Interviewer: What is the target?

Designer: A VapC family toxin from a type II toxin-antitoxin system in Verrucomicrobiales. The site combines helical surfaces with a loop running through lysine, leucine, isoleucine and proline residues.

Interviewer: The target sequence is MDYLLDTHTLLRALFEPTKLGKKTRKLIEDTLNSIHVSPISYWEISLKHGLGKLILPKTDPSEIPQACRDQGFTASPASADVLSTFHQLPVNADHRDPFKRLIIWQAIQNGHALVSRDRSMAFYIDHGLKLAK

The starting antibody Fv, with heavy (HC) and light (LC) chains, is VH: DVKLVESGGGLVKLGGSLKLSCAASGFTFSKYHMSWVRQTPEKRLELVAVIYKDGDKIYYPDTVKGRFTISRDNAQNTLYLQMSSLKSEDTALYYCARENYFPVFAMDYWGQGTTLTVSS VL: DVVMTQTPLSLPVSLGDQASISCRSSQSVRDIDAIKLLHWYLQKPGQSPKLLIYKEALRFSGVPDRFSGSGSGTDFTLKISRVEAEDLGVYFCSQLYSDQETFGGGTKLEIK

Predicted complex (target, then binder):
Amino acid sequence: MDYLLDTHTLLRALFEPTKLGKKTRKLIEDTLNSIHVSPISYWEISLKHGLGKLILPKTDPSEIPQACRDQGFTASPASADVLSTFHQLPVNADHRDPFKRLIIWQAIQNGHALVSRDRSMAFYIDHGLKLAK
Amino acid sequence: DVKLVESGGGLVKLGGSLKLSCAASGFTFSKYHMSWVRQTPEKRLELVAVIYKDGDKIYYPDTVKGRFTISRDNAQNTLYLQMSSLKSEDTALYYCARENYFPVFAMDYWGQGTTLTVSS
Amino acid sequence: DVVMTQTPLSLPVSLGDQASISCRSSQSVRDIDAIKLLHWYLQKPGQSPKLLIYKEALRFSGVPDRFSGSGSGTDFTLKISRVEAEDLGVYFCSQLYSDQETFGGGTKLEIK
């Protein structure tokens, strides 16, 4: 099964695995699953870190891609087609975060199930999003 | 067999200087951040300095910033702490600690320590 | 500055008892999205500290399963289900925030 992590779940998986739900942790640790990470997550982390809005423990954001590879996570590219067609994702008035919306669009276009605890994701199921249970 | 051996402690006058060394063996030294942690006579533990594995980033708490210099020699597997302008509150047992990186982010091995006493 | 407050300062027990040690962080998490990591160390008499629990609840290599850690918000707990003589010593919590590690004042686990 191919899963795409949102940025919050990625940070929990790397730094705070005990704060993942038991089902989510088992899903990520199951070697039969392919766990994908979006370049949008790397950019979001780097941007927020540089603005002082995200504090990482003894880690420069440039080290996160290697940490993901060491965990067996797959880099999942955001193609030009994904990025240039982002406007086709319907707007949800309760969910306007552009990083998260881009990750959702990537999941839809690549057929990956999104791993997220954000309740607003249910809106996107009607638009082709698969959610991990 | 991870091993960390501190040396260079001793008795120093107020305002004096001293250099501590820590010899590391049993692991790939250049893959780990390293730190100095001191234990005061009141038995409190205090971070003194951190140096990243590549030597490219260093952190000092305000209590020692400008007076202490951490450095490392990855070819010789040695960590150093150059201390100057020593104060009575610098009297402590100084430990060398290995900072595990992903996934632990904790001081997973500590040496036996070397004692610094600052006298008036 | 972060302050880590441990309670109790001394915990007398009989062998085989359950023990519970608390650690509280003064640091607020509301203003900045910050990842803070909570660890526990044991310093046995005459020895240097040794890592016991990392990231709140994960046992370090060789640590028996009678040790468990938990936490919520700024409050953290270390539990020992059945105290053995080898468990005696001083327990320190620590919090890693950015590059700064701050230790609690210690809890001495000792025989009644």

How should I read the results?

Designer: Structures and changes in binding are all predicted, never measured. Numbering is sequential along each chain, and residues without HC or LC belong to the target. Each trial is compared with the parent sequence, the best design so far.

Interviewer: The first trial swaps HC proline 103 to threonine and LC leucine 96 to tryptophan. The proline has no steady contact, while the leucine lies against Pro57 and Lys58. What happens to binding?

Designer: It is predicted to become much weaker. No reliable bound arrangement emerges, so I can only speculate that tryptophan crowds the target loop or that losing proline loosens the HC loop.

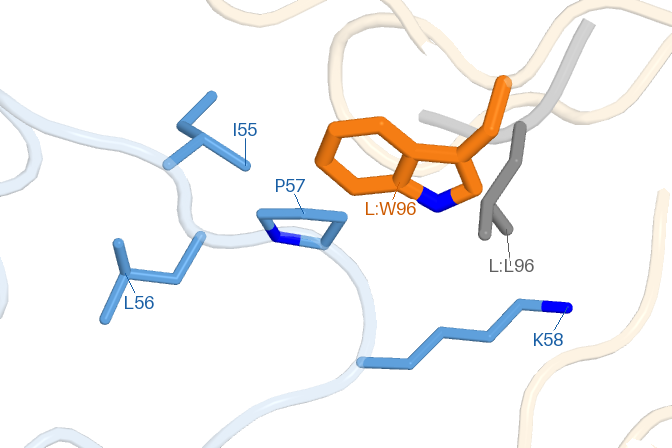
LC leucine 96 to tryptophan beside Pro57 and Lys58, with the old side chain gray, the new one orange and target residues blue. Each close-up shows one of several predicted models, with close polar atoms joined by dashes; the text goes by what most predictions agree on, which may be fewer bonds.

Interviewer: Take LC leucine 96 to tyrosine, with LC aspartate 99 to glutamine. That aspartate only grazes Lys58. Does this outperform the parent sequence?

Designer: No, it underperforms in the prediction. Tyrosine still meets Pro57 and Lys58, but glutamine has no lasting contact. HC Phe102 trades Phe15 and Thr59 for Asp70 and Gln71, suggesting that the fit shifts.

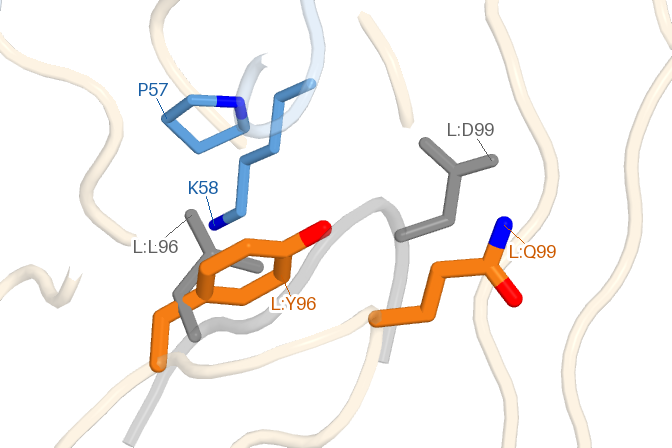
LC leucine 96 to tyrosine and LC aspartate 99 to glutamine, with Pro57 and Lys58.

Interviewer: Consider LC aspartate 33 to tyrosine and LC alanine 34 to isoleucine. The aspartate touches Leu54 and forms backbone hydrogen bonds with Lys53 and Ile55; the alanine touches Ile55. Stronger or weaker?

Designer: Stronger, as modelled, and both swaps enter the parent sequence. Tyrosine keeps the Ile55 backbone bond, rests against Leu11, Lys48 and Leu54, and hydrogen-bonds to Glu44 and Lys48. Its ring and hydroxyl seem suited to this partly greasy, partly charged patch. Isoleucine offers Ile55 more nonpolar surface and may share the credit.

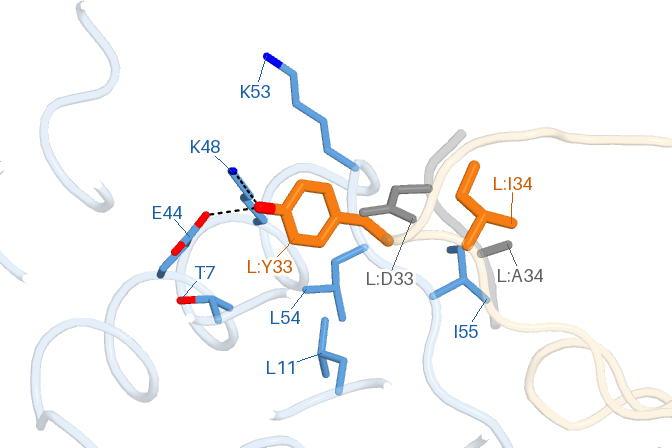
LC aspartate 33 to tyrosine and LC alanine 34 to isoleucine, with Leu11, Glu44, Lys48, Leu54 and Ile55.

Interviewer: What follows from HC tyrosine 52 to leucine and LC aspartate 99 to leucine? The tyrosine leans on Lys58, which the aspartate brushes.

Designer: Predicted binding is about unchanged. Both leucines contact Lys58, perhaps offsetting its lost contact with HC Val50 and lost salt bridge with LC Glu101.

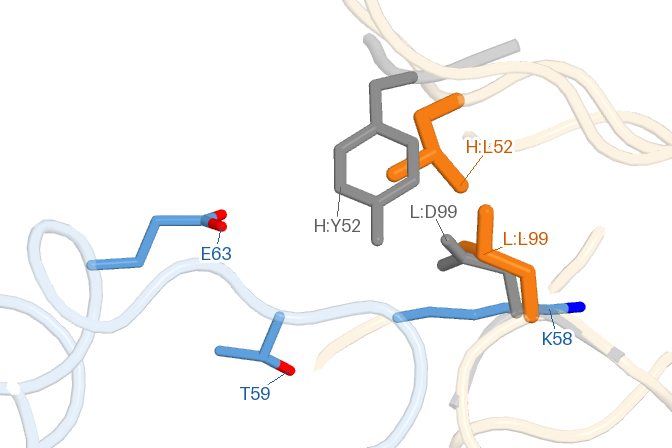
HC tyrosine 52 to leucine and LC aspartate 99 to leucine, near Lys58, Thr59 and Glu63.

Interviewer: LC Leu96 covers Pro57 and Lys58, and LC Tyr97 touches Ile55. Does swapping leucine 96 to serine and tyrosine 97 to phenylalanine beat the parent sequence?

Designer: No, computed binding falls. Serine scarcely reaches Lys58, and phenylalanine slips off Ile55. Lost packing along the target loop is a plausible cause.

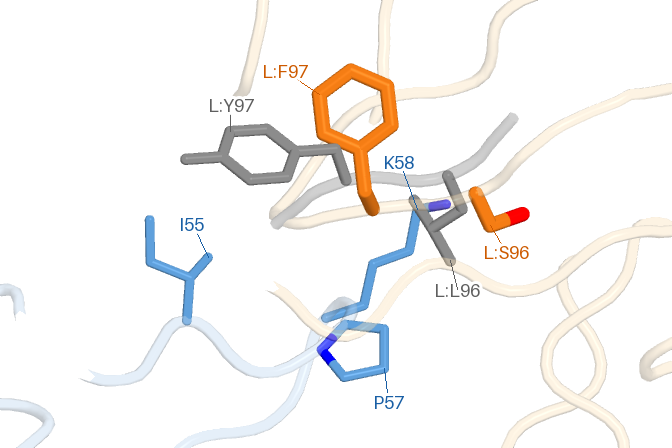
LC leucine 96 to serine and LC tyrosine 97 to phenylalanine, with Ile55, Pro57 and Lys58.

Interviewer: Now HC valine 50 to glutamate and LC isoleucine 35 to alanine. The valine touches Lys58. The isoleucine nestles among Leu11, Phe15, Glu16 and Pro57, with a backbone bond to Ile55. Is this a stronger or weaker binder?

Designer: Far weaker, by prediction. Glutamate gains a salt bridge to Lys58, but alanine loses Leu11 and the backbone bond. Alanine may underfill this hydrophobic spot, and burying another charge may also be costly.

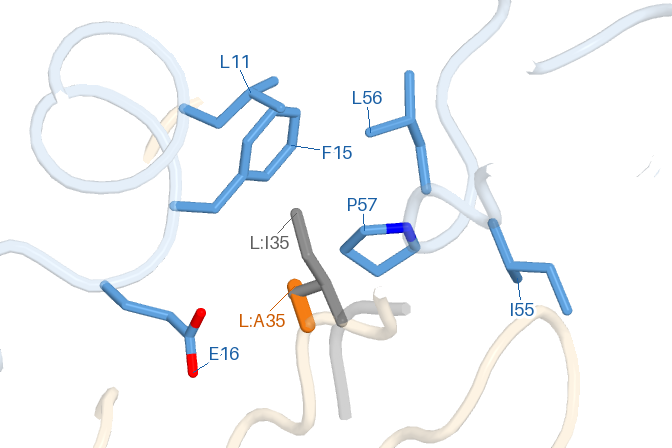
LC isoleucine 35 to alanine, among Leu11, Phe15, Glu16, Ile55 and Pro57.

Interviewer: What is the effect of HC glutamate 99 to aspartate with LC isoleucine 32 to proline? The glutamate packs and forms a salt bridge with Lys58; the isoleucine touches His8 and Arg12.

Designer: Binding is expected to strengthen, and both swaps are carried forward. Aspartate retains the Lys58 interactions, while proline keeps only His8. The contacts don't explain the gain, though proline might steady the LC loop.

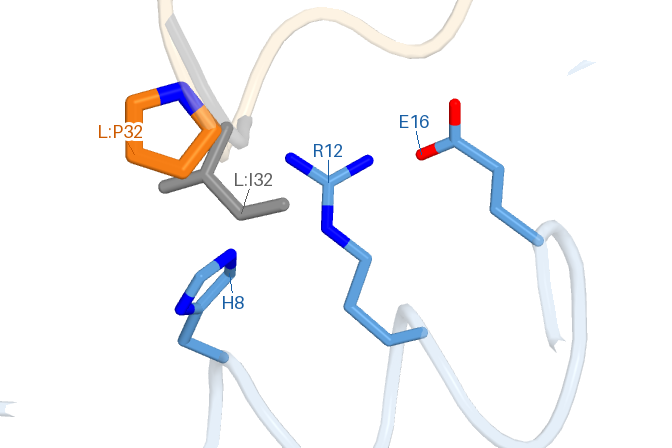
LC isoleucine 32 to proline, near His8, Arg12 and Glu16.

Interviewer: Suppose we swap HC aspartate 99 to glutamate and LC tyrosine 33 to histidine. The aspartate pairs with Lys58; the tyrosine touches Leu11 and Leu54 and bonds to Glu44 and the Ile55 backbone. Does that surpass the parent sequence?

Designer: No, it falls far behind in the prediction. Glutamate keeps the salt bridge. Histidine holds Leu54 and the backbone bond but loses Leu11 and Glu44, while HC Phe102 leaves Phe15 and Thr59. Losses across both chains may add up, but neither swap is isolated.

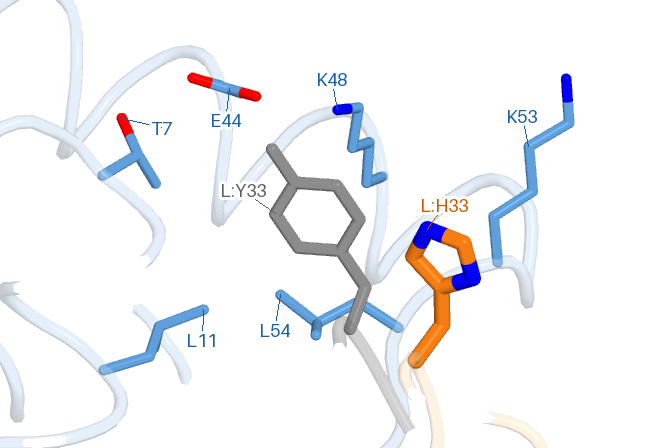
LC tyrosine 33 to histidine, with Leu11, Glu44, Lys48 and Leu54.

Interviewer: How about HC tyrosine 52 to valine and HC aspartate 99 to leucine? Both residues flank Lys58, the aspartate making a salt bridge. Stronger or weaker?

Designer: Weaker, as computed. Valine loses contact, and leucine touches Lys58 without answering its charge. HC His33 also lets go of that lysine, which probably ends up less well held.

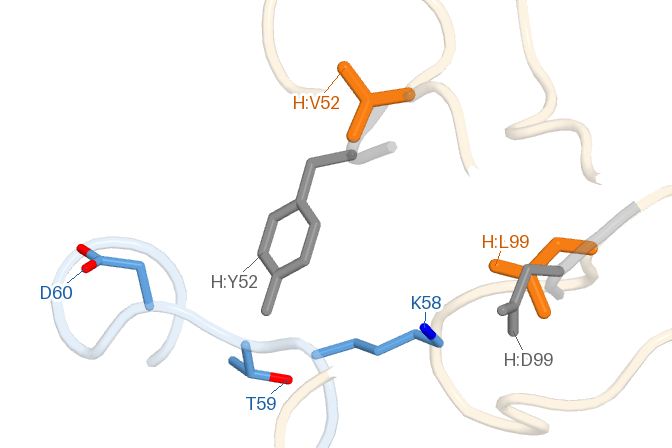
HC aspartate 99 to leucine and HC tyrosine 52 to valine, with Lys58, Thr59 and Asp60.

Interviewer: What do LC leucine 37 to alanine and LC serine 98 to arginine do? The leucine sits against Pro57, and the serine bonds to Lys58 backbone to backbone.

Designer: Predicted binding weakens. Arginine preserves that bond and adds contact with Ile55, but alanine no longer reaches the target. Uncovering Pro57 may cost more than arginine supplies.

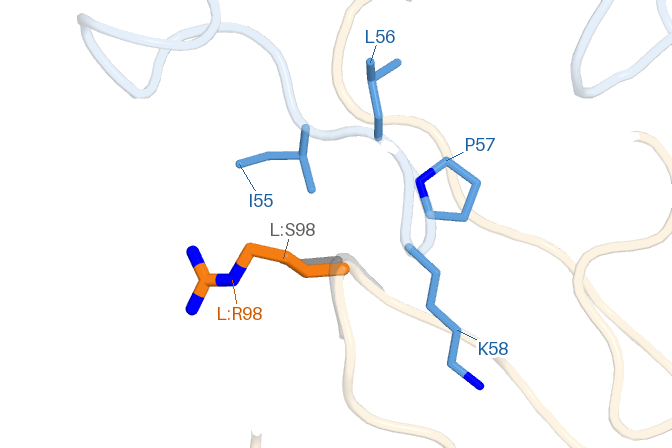
LC serine 98 to arginine, beside Ile55, Pro57 and Lys58.

Interviewer: Take HC tyrosine 101 to serine and LC tyrosine 33 to asparagine. The HC tyrosine touches and hydrogen-bonds to Glu63; the LC one engages Leu11, Glu44, Leu54 and the Ile55 backbone. Is the parent sequence outperformed?

Designer: No, the two are modelled about on par. Serine loses Glu63, and asparagine keeps just Leu54 and the backbone bond. The contacts don't explain this tolerance. Asparagine drops the same partners as histidine, so those losses alone cannot account for the earlier decline.

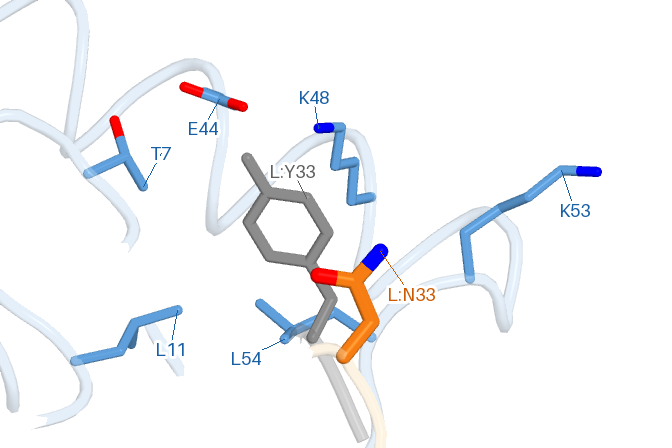
LC tyrosine 33 to asparagine, with Leu11, Glu44, Lys48 and Leu54.

Interviewer: Next come HC tyrosine 52 to arginine and LC isoleucine 35 to methionine. The tyrosine meets Lys58; the isoleucine meets Leu11, Phe15, Glu16, Pro57 and the Ile55 backbone. Is binding stronger or weaker?

Designer: Neither; the prediction is about level. Arginine lies along Lys58 and Thr59. Methionine trades Pro57 for Leu56 and keeps the rest, suggesting that another sizeable hydrophobic side chain can serve here.

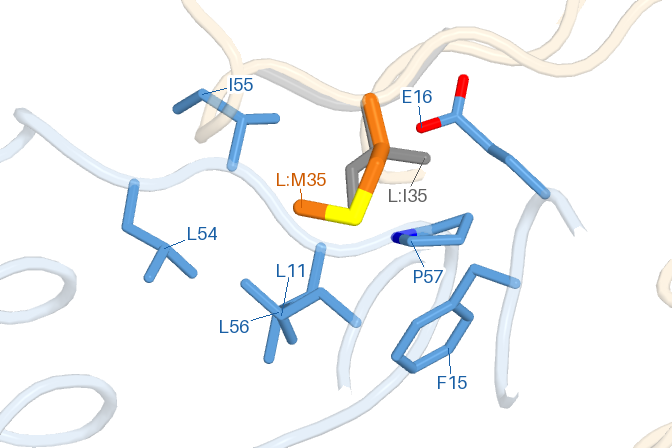
LC isoleucine 35 to methionine, among Leu11, Phe15, Glu16, Leu56 and Pro57.

Interviewer: What comes of HC phenylalanine 105 to asparagine and LC leucine 58 to phenylalanine? The old phenylalanine contacts Phe15 and Pro57, and the leucine contacts Thr18.

Designer: Computed binding strengthens, and both swaps join the parent sequence. Asparagine keeps Phe15, and the new ring settles against Pro17, a natural partner for aromatics. HC His33 gains a hydrogen bond to Glu63, and HC Ser35 one to Lys58, although other bonds disappear. The interface may be settling into a closer fit.

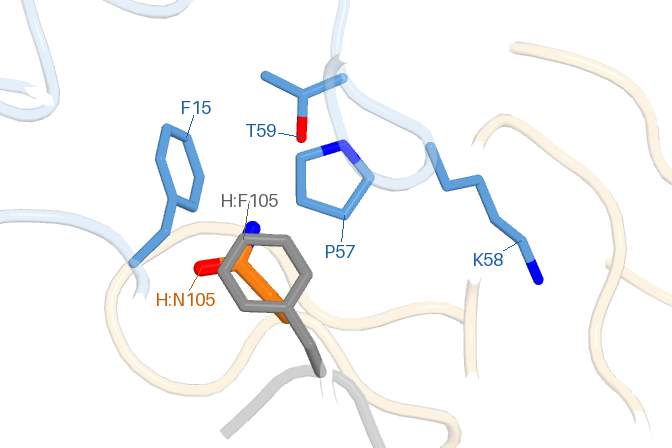
HC phenylalanine 105 to asparagine, near Phe15, Pro57 and Lys58.

Interviewer: Consider LC isoleucine 34 to leucine, at a position touching Ile55, and LC leucine 37 to glycine, at one touching Phe15 and Pro57. Does this improve on the parent sequence?

Designer: No, it is predicted to bind less well. LC Leu34 retains Ile55, but glycine loses both partners. That echoes alanine at this position and suggests the missing side chain matters.

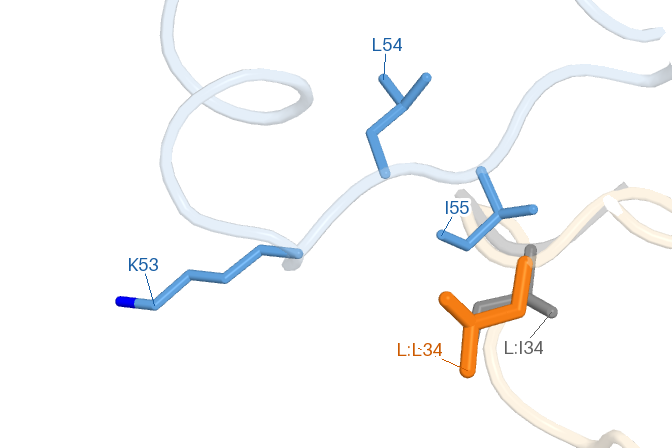
LC isoleucine 34 to leucine, beside Lys53, Leu54 and Ile55.

Interviewer: Which design is best overall?

Designer: The one with HC Asp99 and Asn105 and LC Pro32, Tyr33, Ile34 and Phe58. It is predicted to bind far better than the start, with a confidently modelled interface.

Its sequence is VH: DVKLVESGGGLVKLGGSLKLSCAASGFTFSKYHMSWVRQTPEKRLELVAVIYKDGDKIYYPDTVKGRFTISRDNAQNTLYLQMSSLKSEDTALYYCARDNYFPVNAMDYWGQGTTLTVSS VL: DVVMTQTPLSLPVSLGDQASISCRSSQSVRDPYIIKLLHWYLQKPGQSPKLLIYKEAFRFSGVPDRFSGSGSGTDFTLKISRVEAEDLGVYFCSQLYSDQETFGGGTKLEIK

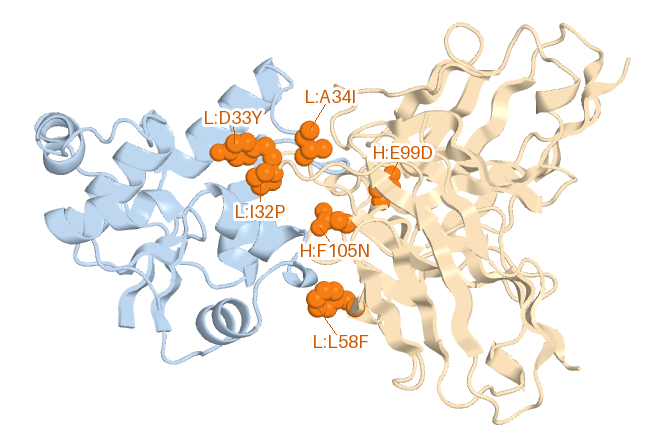
The final complex, with the target pale blue, the binder pale orange and side chains that differ from the start as orange spheres.

Interviewer: What does this target want from a binder?

Designer: The predictions favor surrounding Lys58 with an acid at HC 99 and a side chain long enough to reach it at HC 52, while backbone bonds hold Ile55 and Lys58. They favor sizeable hydrophobic residues at LC 35, 37 and 96 around Leu11, Phe15 and Pro57, with HC Phe102 against Leu14 and Ala67. LC Tyr33 with Ile34 is favored, though the tyrosine seems replaceable, as are the pairings HC Asp99 with LC Pro32 and HC Asn105 with LC Phe58. Because swaps come in pairs, individual credit stays uncertain, but the predictions argue against shrinking LC 35 or 37, putting aromatics or serine at LC 96, and removing the charge at HC 99.